# A 70-residue minibinder against a DUF3284 domain-containing protein

The target is a DUF3284 domain-containing protein from Ignavigranum ruoffiae.

Target sequence: MKITKTYSTTAEAYFDSILTSLRADYKRSTGKHLETNQQLTGLKYITSFGNKGTQQAEVEIVELIENQRYRAIISSNRGKQIITYDIDSLSPNQIRVNYEEIVEQTDFFTKWNYKLLSILFRKSLQKKMEAQLDFIFNKI

Starting binder: MSIMELLIAFREAFDNGDVEGAKEAARQISENGTLQQLEQLYFFMDENFPEYTEIVDFLKELVEEKRRRQ

Co-folded model of the target and the binder:
């Protein structure tokens, strides 16, 4: 599933906000700080999410292109989710953010029903993704 | 109602903020569907919409109850 939104900011500011969210999640999940000069591509850690933090997933940062792309794989016992942020500069203070989620299920029963539920809840999922992109912008 | 019709009713109630309608549809899904179908609805909602705690917690309760009956 893909969404696209435009923001009045720079690619650098938006990308830095994404990394700030990553660093905050890493600290919350592991209790450790990421160093400012640390290579983040290949970083892996366990995060907790879901209602009351009862679900766990492994986050792996698989691609970082400075001010352009952030790609991560989120893996759990139910499957994989590949998330991608692509940032296009339209003008000096206007960007377009392309956000994509690809879901790959490891359980054949979960694969079929997840696709059905994703289609059924498409509008609600899009609203959630838009709110997520807006939150990143609003933190700048 | 078929499971698909019940899932549509659940989604419509959810989208409209009708918590009691969503709970009723979820209860009917539990009664008329498989444990796996109910579990997958719960996992999907807990993963994607965890802030809707009343609905998510109700789905969890339905799952736990249905697991005990299996």
């Amino acid at each position: 599933m893909k969404i696209t939104k435009t923001y009045s900011t720079t690619a650098e500011a938006y990308f830095d906000s994404i990394l700030t969210s990553l660093r905050a999640d890493y600290k919350r999940s592991t209790g450790k700080h990421l160093e400012t000069n640390q290579q983040l591509t290949g970083l892996k850690y366990i995060t907790s999410f879901g209602n009351k933090g009862t679900q766990q997933a492994e986050v792996e940062i698989v691609e970082l292109i400075e001010n352009q792309r952030y790609r991560a794989i989120i893996s759990s016992n139910r499957g994989k989710q590949i998330i991608t942020y692509d940032i296009d500069s339209l003008s000096p203070n206007q960007i377009r953010v392309n956000y994509e989620e690809i879901v790959e299920q490891t359980d054949f029963f979960t694969k079929w029903n997840y696709k059905l539920l994703s289609i059924l809840f498409r509008k609600s999922l899009q609203k959630k993704m838009e709110a997520q992109l807006d939150f990143i912008f609003n933190k700048i | 109602m078929s499971i698909m019709e019940l899932l549509i009713a659940f989604r419509e109630a959810f989208d409209n903020g009708d918590v009691e309608g969503a709970k009723e549809a979820a209860r009917q899904i539990s009664e008329n569907g498989t444990l796996q179908q109910l579990e997958q609805l719960y996992f999907f909602m807990d993963e994607n919409f965890p802030e809707y705690t009343e609905i998510v917690d109700f789905l969890k309760e339905l799952v736990e109850e249905k697991r005990r009956r299996q």

Nothing here was measured in a laboratory: the structures are computed, and each effect is called from how a structure prediction model rates the modelled interface.

1. Q: Determine whether the F49S variant retains, exceeds, or falls short of the binding of the running best, which is the starting binder.
A: It is predicted to fall short, so the starting binder remains the running best. Binder Phe49 sits in the loop after helix 3 and rests against target Ser124, Leu125 and Lys128. Ser49 makes no steady contact with the target, and nearby binder residues Phe14, Pro50 and Val56 each lose a contact too. A likely reason is size: serine is too small to replace the buried surface of an aromatic ring.

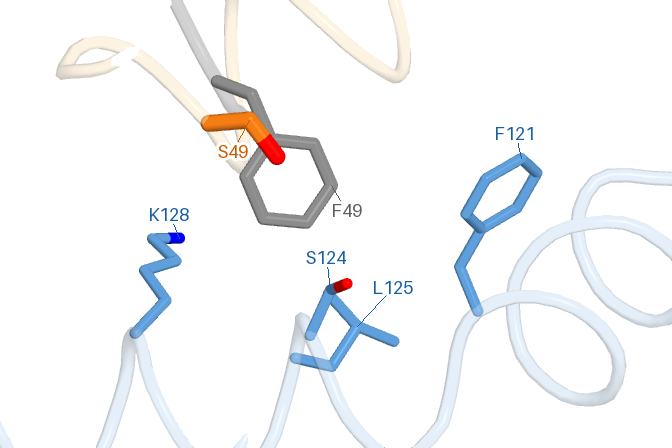
Close-up of F49S, with the old side chain in gray, the new one in orange and target residues Phe121, Ser124, Leu125 and Lys128 in blue. Each close-up shows one of several predicted models, with close polar atoms joined by dashes; a bond that most other predictions lack is treated as absent in the text.

2. Q: I'm deciding whether to order the Q36L variant of this binder. Does it bind the target better or worse than the running best?
A: Neither; predicted binding is about the same, and the running best stays as it was. Binder Gln36, in helix 3, lies against target Phe109, and Leu36 does likewise. The backbone hydrogen bond from binder Phe43 to target Arg78 disappears from the model. Glutamine's polar end makes no hydrogen bond here, which may be why a greasy side chain can stand in for it.

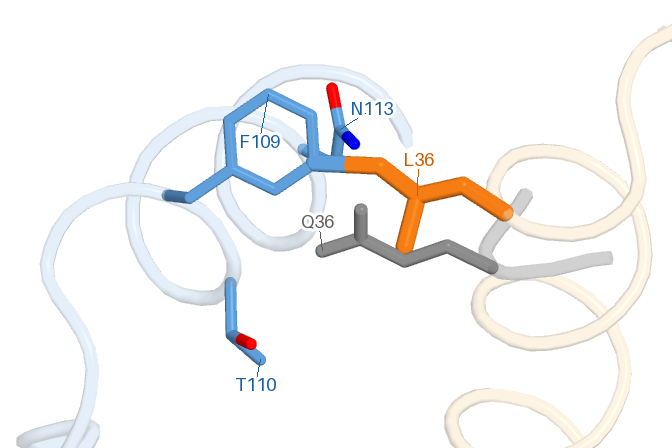
Close-up of Q36L with target residues Phe109, Thr110 and Asn113.

3. Q: What happens to binding of the target when the binder carries Q36M?
A: Binding probably stays level, and the running best is unchanged. Met36 keeps the contact with target Phe109 that Gln36 makes, while binder Val56 loses its contact with target Asn51. As with leucine, the likely reason is that this position offers only side-chain packing, which methionine can also supply.

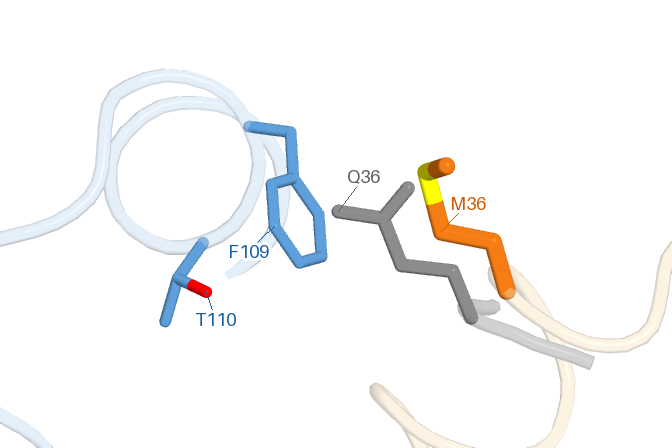
Close-up of Q36M with target residues Phe109 and Thr110.

4. Q: Determine whether the L7M variant retains, exceeds, or falls short of the binding of the running best.
A: It is predicted to retain it, and the running best is kept. Binder Leu7, in helix 1, has only light contact with target Leu117 and Leu120, and Met7 touches the same pair just as lightly. The two side chains are both hydrophobic and similar in size, which probably explains why so little changes.

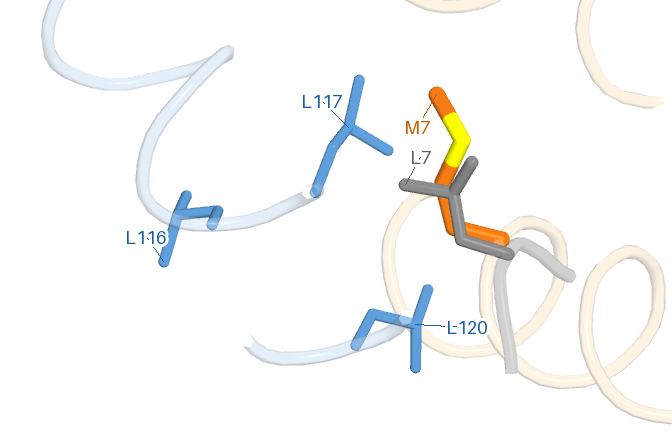
Close-up of L7M with target residues Leu116, Leu117 and Leu120.

5. Q: I'm deciding whether to order the K60E variant of this binder. Does it bind the target better or worse than the running best?
A: Better; binding is predicted to improve, and this variant becomes the new running best. Binder Lys60, in helix 4, has no steady contact with the target, whereas Glu60 forms a salt bridge with target Lys52. Binder Ile3, Leu7 and Gln37 also gain contacts with target Trp112, though Gln40 loses a hydrogen bond to target Asn113. The opposite charges of Glu60 and Lys52 are the likeliest source of the gain.

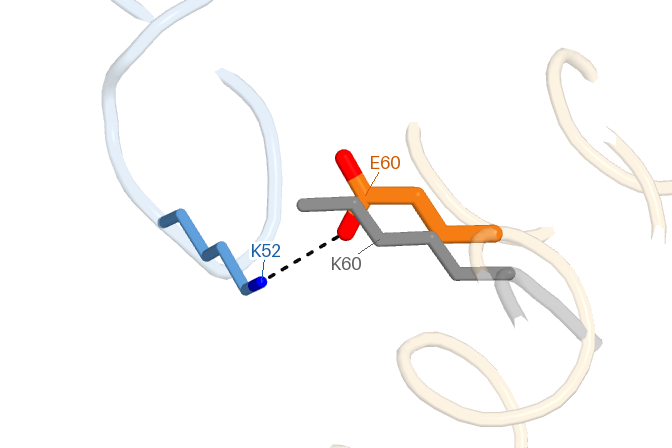
Close-up of K60E with target residue Lys52.

6. Q: What happens to binding of the target when the binder carries E47D?
A: Binding probably stays level, so the K60E variant remains the running best. Binder Glu47, near the end of helix 3, only grazes target Arg78, Gln81 and Tyr114. Asp47 forms a salt bridge with Arg78, but the backbone hydrogen bond from binder Phe43 to that same arginine is lost. One contact with Arg78 may simply be traded for another.

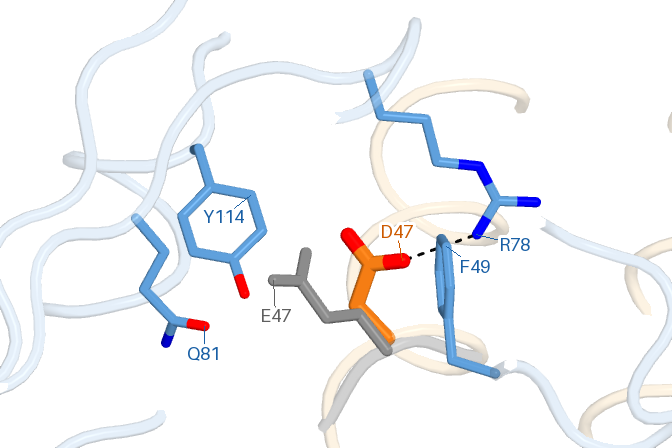
Close-up of E47D with target residues Phe49, Arg78, Gln81 and Tyr114.

7. Q: Determine whether the L41E variant retains, exceeds, or falls short of the binding of the running best.
A: It is predicted to retain it, and the running best does not change. Binder Leu41, in helix 3, lightly touches target Trp112 and Leu117; Glu41 touches only Leu117. Elsewhere, binder Phe49 gains a contact with target Phe121 while Ile3 loses Trp112. Leucine's contact is slight to begin with, which may be why a charged replacement costs little.

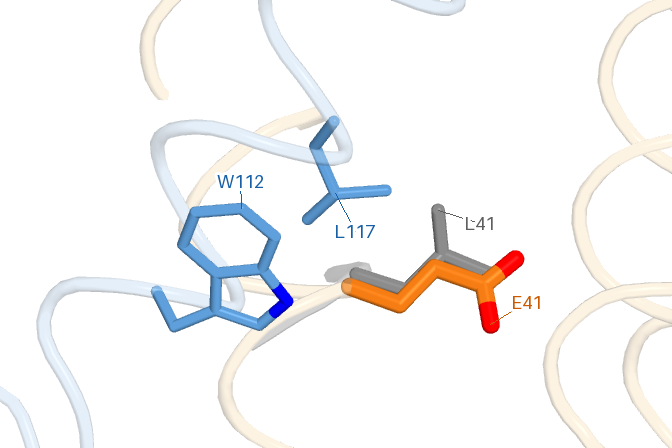
Close-up of L41E with target residues Trp112 and Leu117.

8. Q: I'm deciding whether to order the Q40S/F43I variant of this binder. Does it bind the target better or worse than the running best?
A: Better; predicted binding improves, and both mutations are carried forward. Both positions are in helix 3. Binder Gln40 lies against target Phe109 and Trp112 and hydrogen-bonds to the backbone of Trp112 and Asn113; Ser40 keeps only the packing with Trp112. Phe43 touches Arg78 and Phe109 and makes a backbone hydrogen bond to Arg78, while Ile43 keeps only the packing with Arg78. The contacts shrink, so they do not explain the gain, and the two mutations cannot be credited separately.

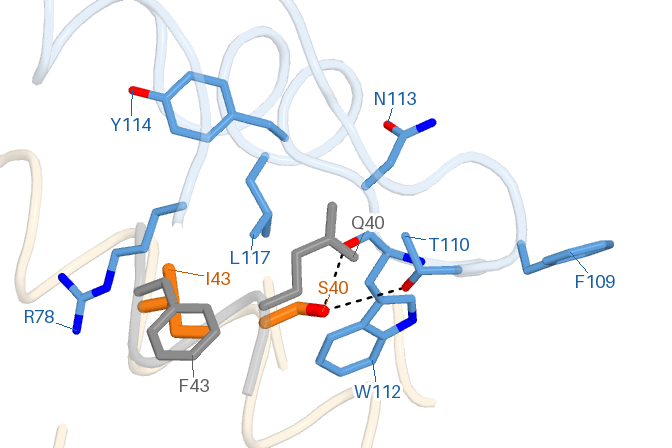
Close-up of Q40S/F43I with target residues Arg78, Phe109, Thr110, Trp112, Asn113, Tyr114 and Leu117.

9. Q: What happens to binding of the target when the binder carries D46N?
A: Binding probably deteriorates, so the running best stays in place. Binder Asp46, in helix 3, lies against target Gly50, hydrogen-bonds to the backbone of Asn51 and forms a salt bridge with Arg78. Asn46 has none of these and instead hydrogen-bonds to target Gln55. Asparagine is close to aspartate in size but carries no charge, so losing the attraction to Arg78 is a likely part of the cost.

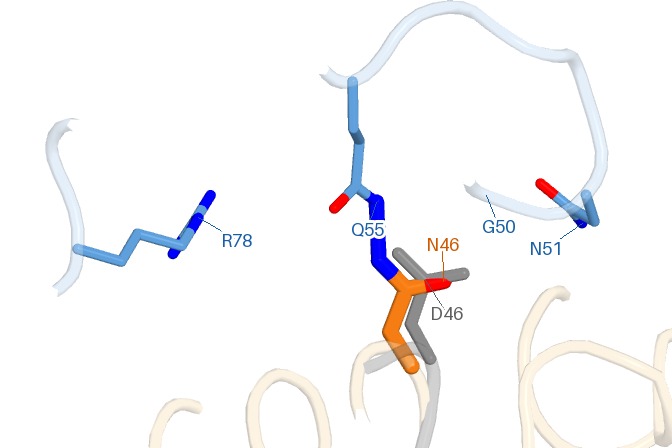
Close-up of D46N with target residues Gly50, Asn51, Gln55 and Arg78.

10. Q: Determine whether the I3P variant retains, exceeds, or falls short of the binding of the running best.
A: It is predicted to exceed it, and I3P joins the running best. Binder Ile3, at the start of helix 1, rests against target Trp112, and Pro3 does the same. The contacts therefore do not explain the improvement. Proline is more rigid than isoleucine, which might help at a chain end, but the model does not show this directly.

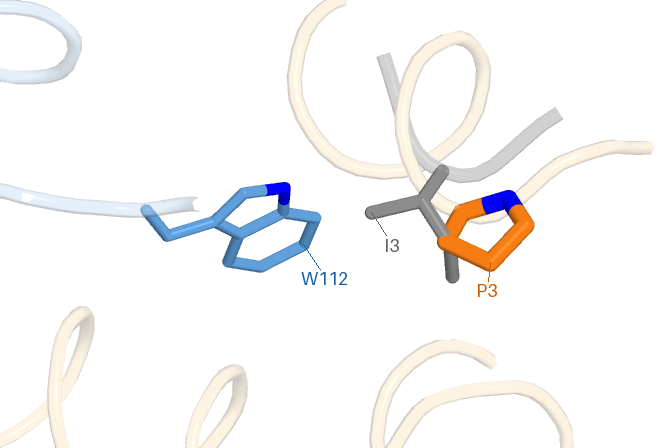
Close-up of I3P with target residue Trp112.

11. Q: I'm deciding whether to order the D15S/N48S variant of this binder. Does it bind the target better or worse than the running best?
A: Worse; binding is predicted to drop by a large margin, and the running best is kept. Binder Asp15, in helix 1, hydrogen-bonds to target Ser124, but Ser15 only brushes it. Binder Asn48, at the end of helix 3, hydrogen-bonds to target Tyr114 and Lys128 and lies against Leu125; Ser48 keeps only a backbone hydrogen bond to Lys128. Serine's shorter side chain probably reaches less well at both places, but this variant cannot divide the loss between them.

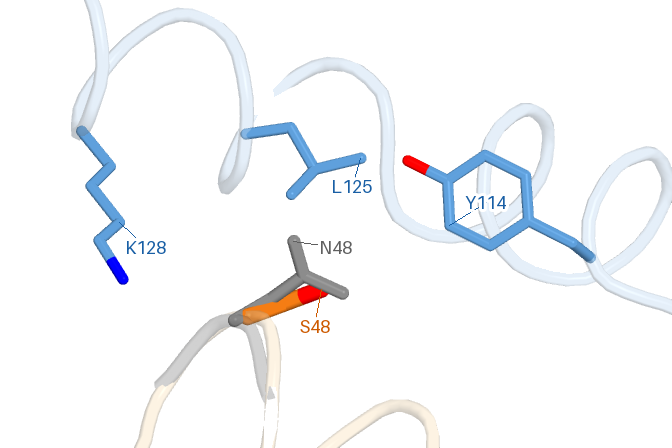
Close-up of N48S, from the D15S/N48S variant, with target residues Tyr114, Leu125 and Lys128.

12. Q: What happens to binding of the target when the binder carries E47D, now added to K60E, Q40S/F43I and I3P?
A: Binding probably deteriorates, and the running best is unchanged. Glu47 only skims target Phe49, Arg78 and Tyr114, whereas Asp47 gains a salt bridge with Arg78 and a hydrogen bond to Tyr114. Against that, binder Met4 loses target Leu116, and Asn48 loses its side-chain hydrogen bond to Lys128. Those losses may outweigh the gains, but the contacts do not settle why the same mutation was level on the earlier background.

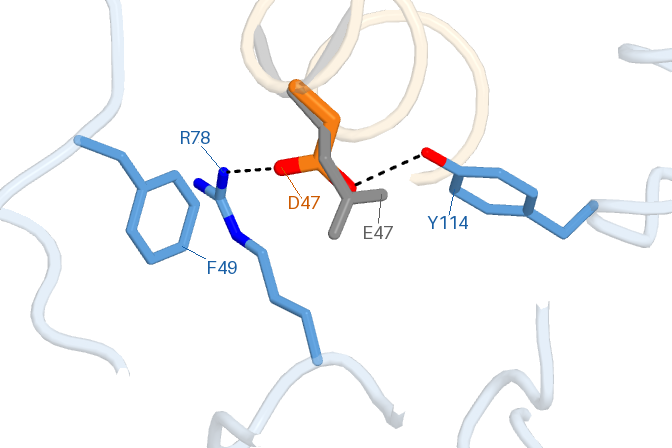
Close-up of E47D on the later background with target residues Phe49, Arg78 and Tyr114.

13. Q: Determine whether the Q36I variant retains, exceeds, or falls short of the binding of the running best.
A: It is predicted to fall short, and the running best remains. Binder Gln36 now makes light contact with target Thr110, Lys111 and Trp112; Ile36 lightly meets Thr110 and Asn113. Nearby, Ser40 loses its packing with Trp112 and Leu41 loses Phe121. Hydrophobicity alone is a poor explanation, since leucine and methionine held level here on the starting binder. Isoleucine's bulkier branching close to the helix may disturb its neighbors.

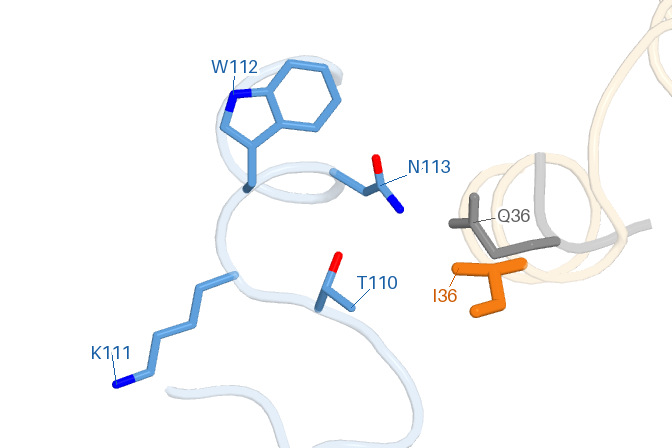
Close-up of Q36I with target residues Thr110, Lys111, Trp112 and Asn113.

14. Q: I'm deciding whether to order the E60K variant of this binder. Does it bind the target better or worse than the running best?
A: Worse; predicted binding drops sharply, so Glu60 stays in the running best. This mutation restores the starting residue in helix 4. The salt bridge from Glu60 to target Lys52 vanishes, Lys60 finds no steady partner, and binder Asp46 loses its contact with target Gly50. Putting a positive charge near a positively charged lysine is the likely problem.

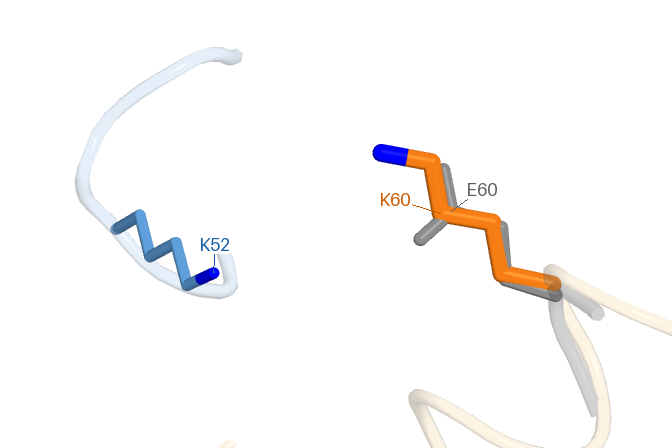
Close-up of E60K with target residue Lys52.

15. Q: What happens to binding of the target when the binder carries N48L?
A: Binding probably deteriorates greatly, and the running best is retained. Leu48 still lies against target Leu125, adds packing with Tyr114 and keeps the backbone hydrogen bond to Lys128. What goes is the side-chain hydrogen bonding of Asn48 to Tyr114 and Lys128; binder Thr53 also loses its packing with target Asn51. Leucine is about as large as asparagine but cannot hydrogen-bond through its side chain, so lost polarity is the likely cause.

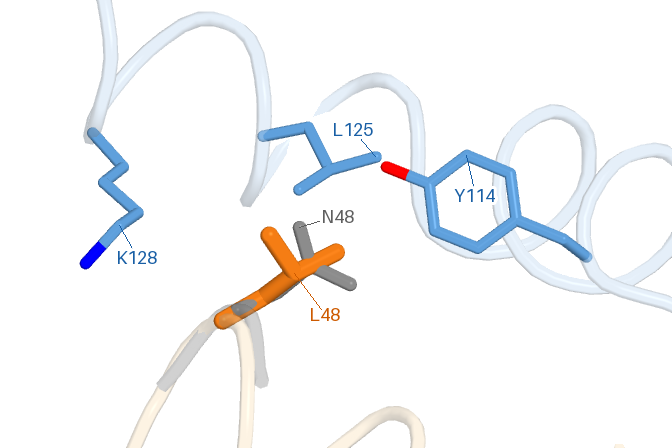
Close-up of N48L with target residues Tyr114, Leu125 and Lys128.

16. Q: Determine whether the E47S variant retains, exceeds, or falls short of the binding of the running best.
A: It is predicted to exceed it, and E47S becomes part of the running best. Ser47 hydrogen-bonds to target Arg78, which Glu47 only grazes. Binder Asp46 also gains packing with Arg78, and Thr53 exchanges packing with target Asn51 for a hydrogen bond, while Asn48 loses its hydrogen bond to Tyr114. Since Asp46 already gives Arg78 an acidic partner, a small, neutral polar neighbor may suit the spot better than a second acid.

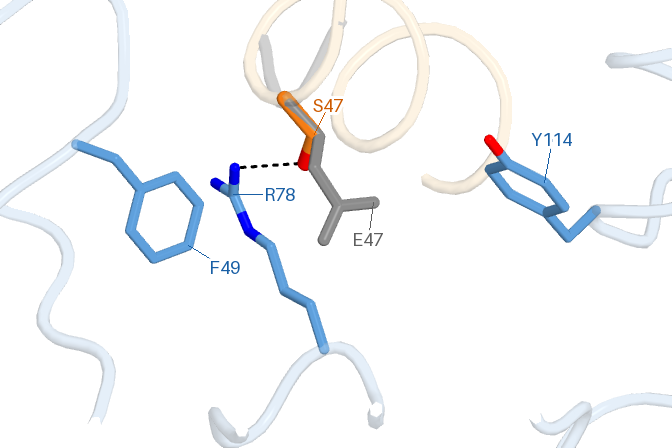
Close-up of E47S with target residues Phe49, Arg78 and Tyr114.

17. Q: I'm deciding whether to order the D46E variant of this binder. Does it bind the target better or worse than the running best?
A: Worse; binding is predicted to drop, and the running best keeps Asp46. Glu46 preserves the salt bridge with target Arg78 and still touches Gly50, but it loses the hydrogen bond to the backbone of Asn51. Binder Thr53 loses its hydrogen bond to Asn51 as well. The charge is unchanged, so glutamate's extra length is the likely fault.

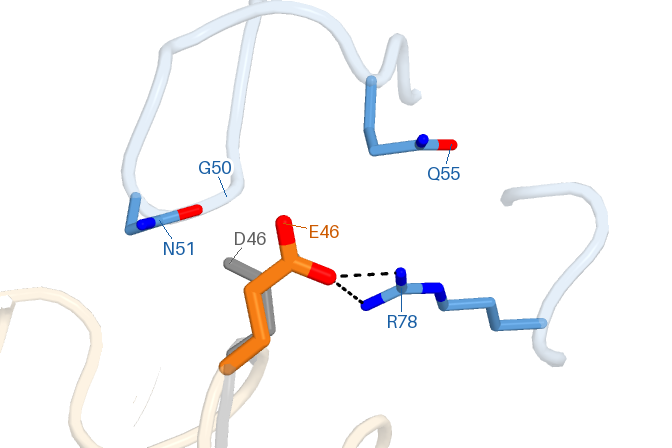
Close-up of D46E with target residues Gly50, Asn51, Gln55 and Arg78.

The overall best is the variant carrying I3P/Q40S/F43I/E47S/K60E, which is predicted to bind far better than the starting binder.

Final binder: MSPMELLIAFREAFDNGDVEGAKEAARQISENGTLQQLESLYIFMDSNFPEYTEIVDFLEELVEEKRRRQ

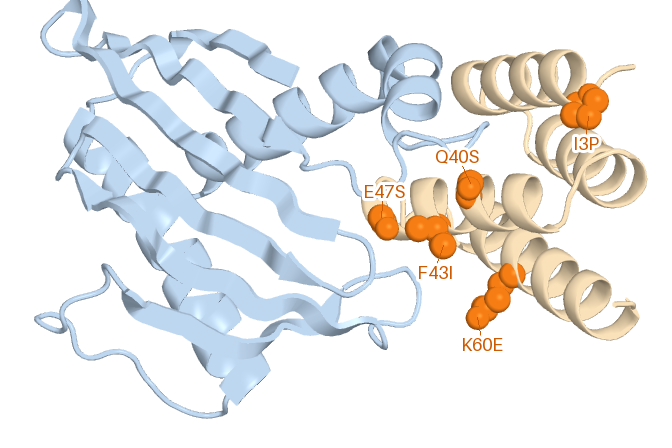
The whole final complex, with the target in pale blue, the binder in pale orange and the side chains that differ from the start as orange spheres.

What does this target want from a binder? The predictions favor matching its charges first. Position 60 needs an acid to meet target Lys52; lysine there is disfavored in both directions of the swap. Position 46 needs aspartate specifically, because asparagine loses the charge that pairs with Arg78 and glutamate loses the hydrogen bond to the backbone of Asn51. Beside it, position 47 favors small, neutral serine, while aspartate brings no gain on either background.

Position 48 favors asparagine, whose side chain can hydrogen-bond to Lys128; leucine is strongly disfavored. Serine there was tried only alongside D15S, so its own cost, and the value of Asp15, remain uncertain. Position 49 favors a large aromatic side chain against Ser124, Leu125 and Lys128, and serine is too small.

Elsewhere the guidance is looser. Position 7 accepts leucine or methionine, and position 41 tolerated glutamate on an earlier background. Position 36 accepts glutamine, leucine or methionine on the starting binder, but isoleucine is best avoided on the later one. Proline at position 3 is favored for reasons the contacts do not reveal, and Ser40 and Ile43 are favored only as a pair.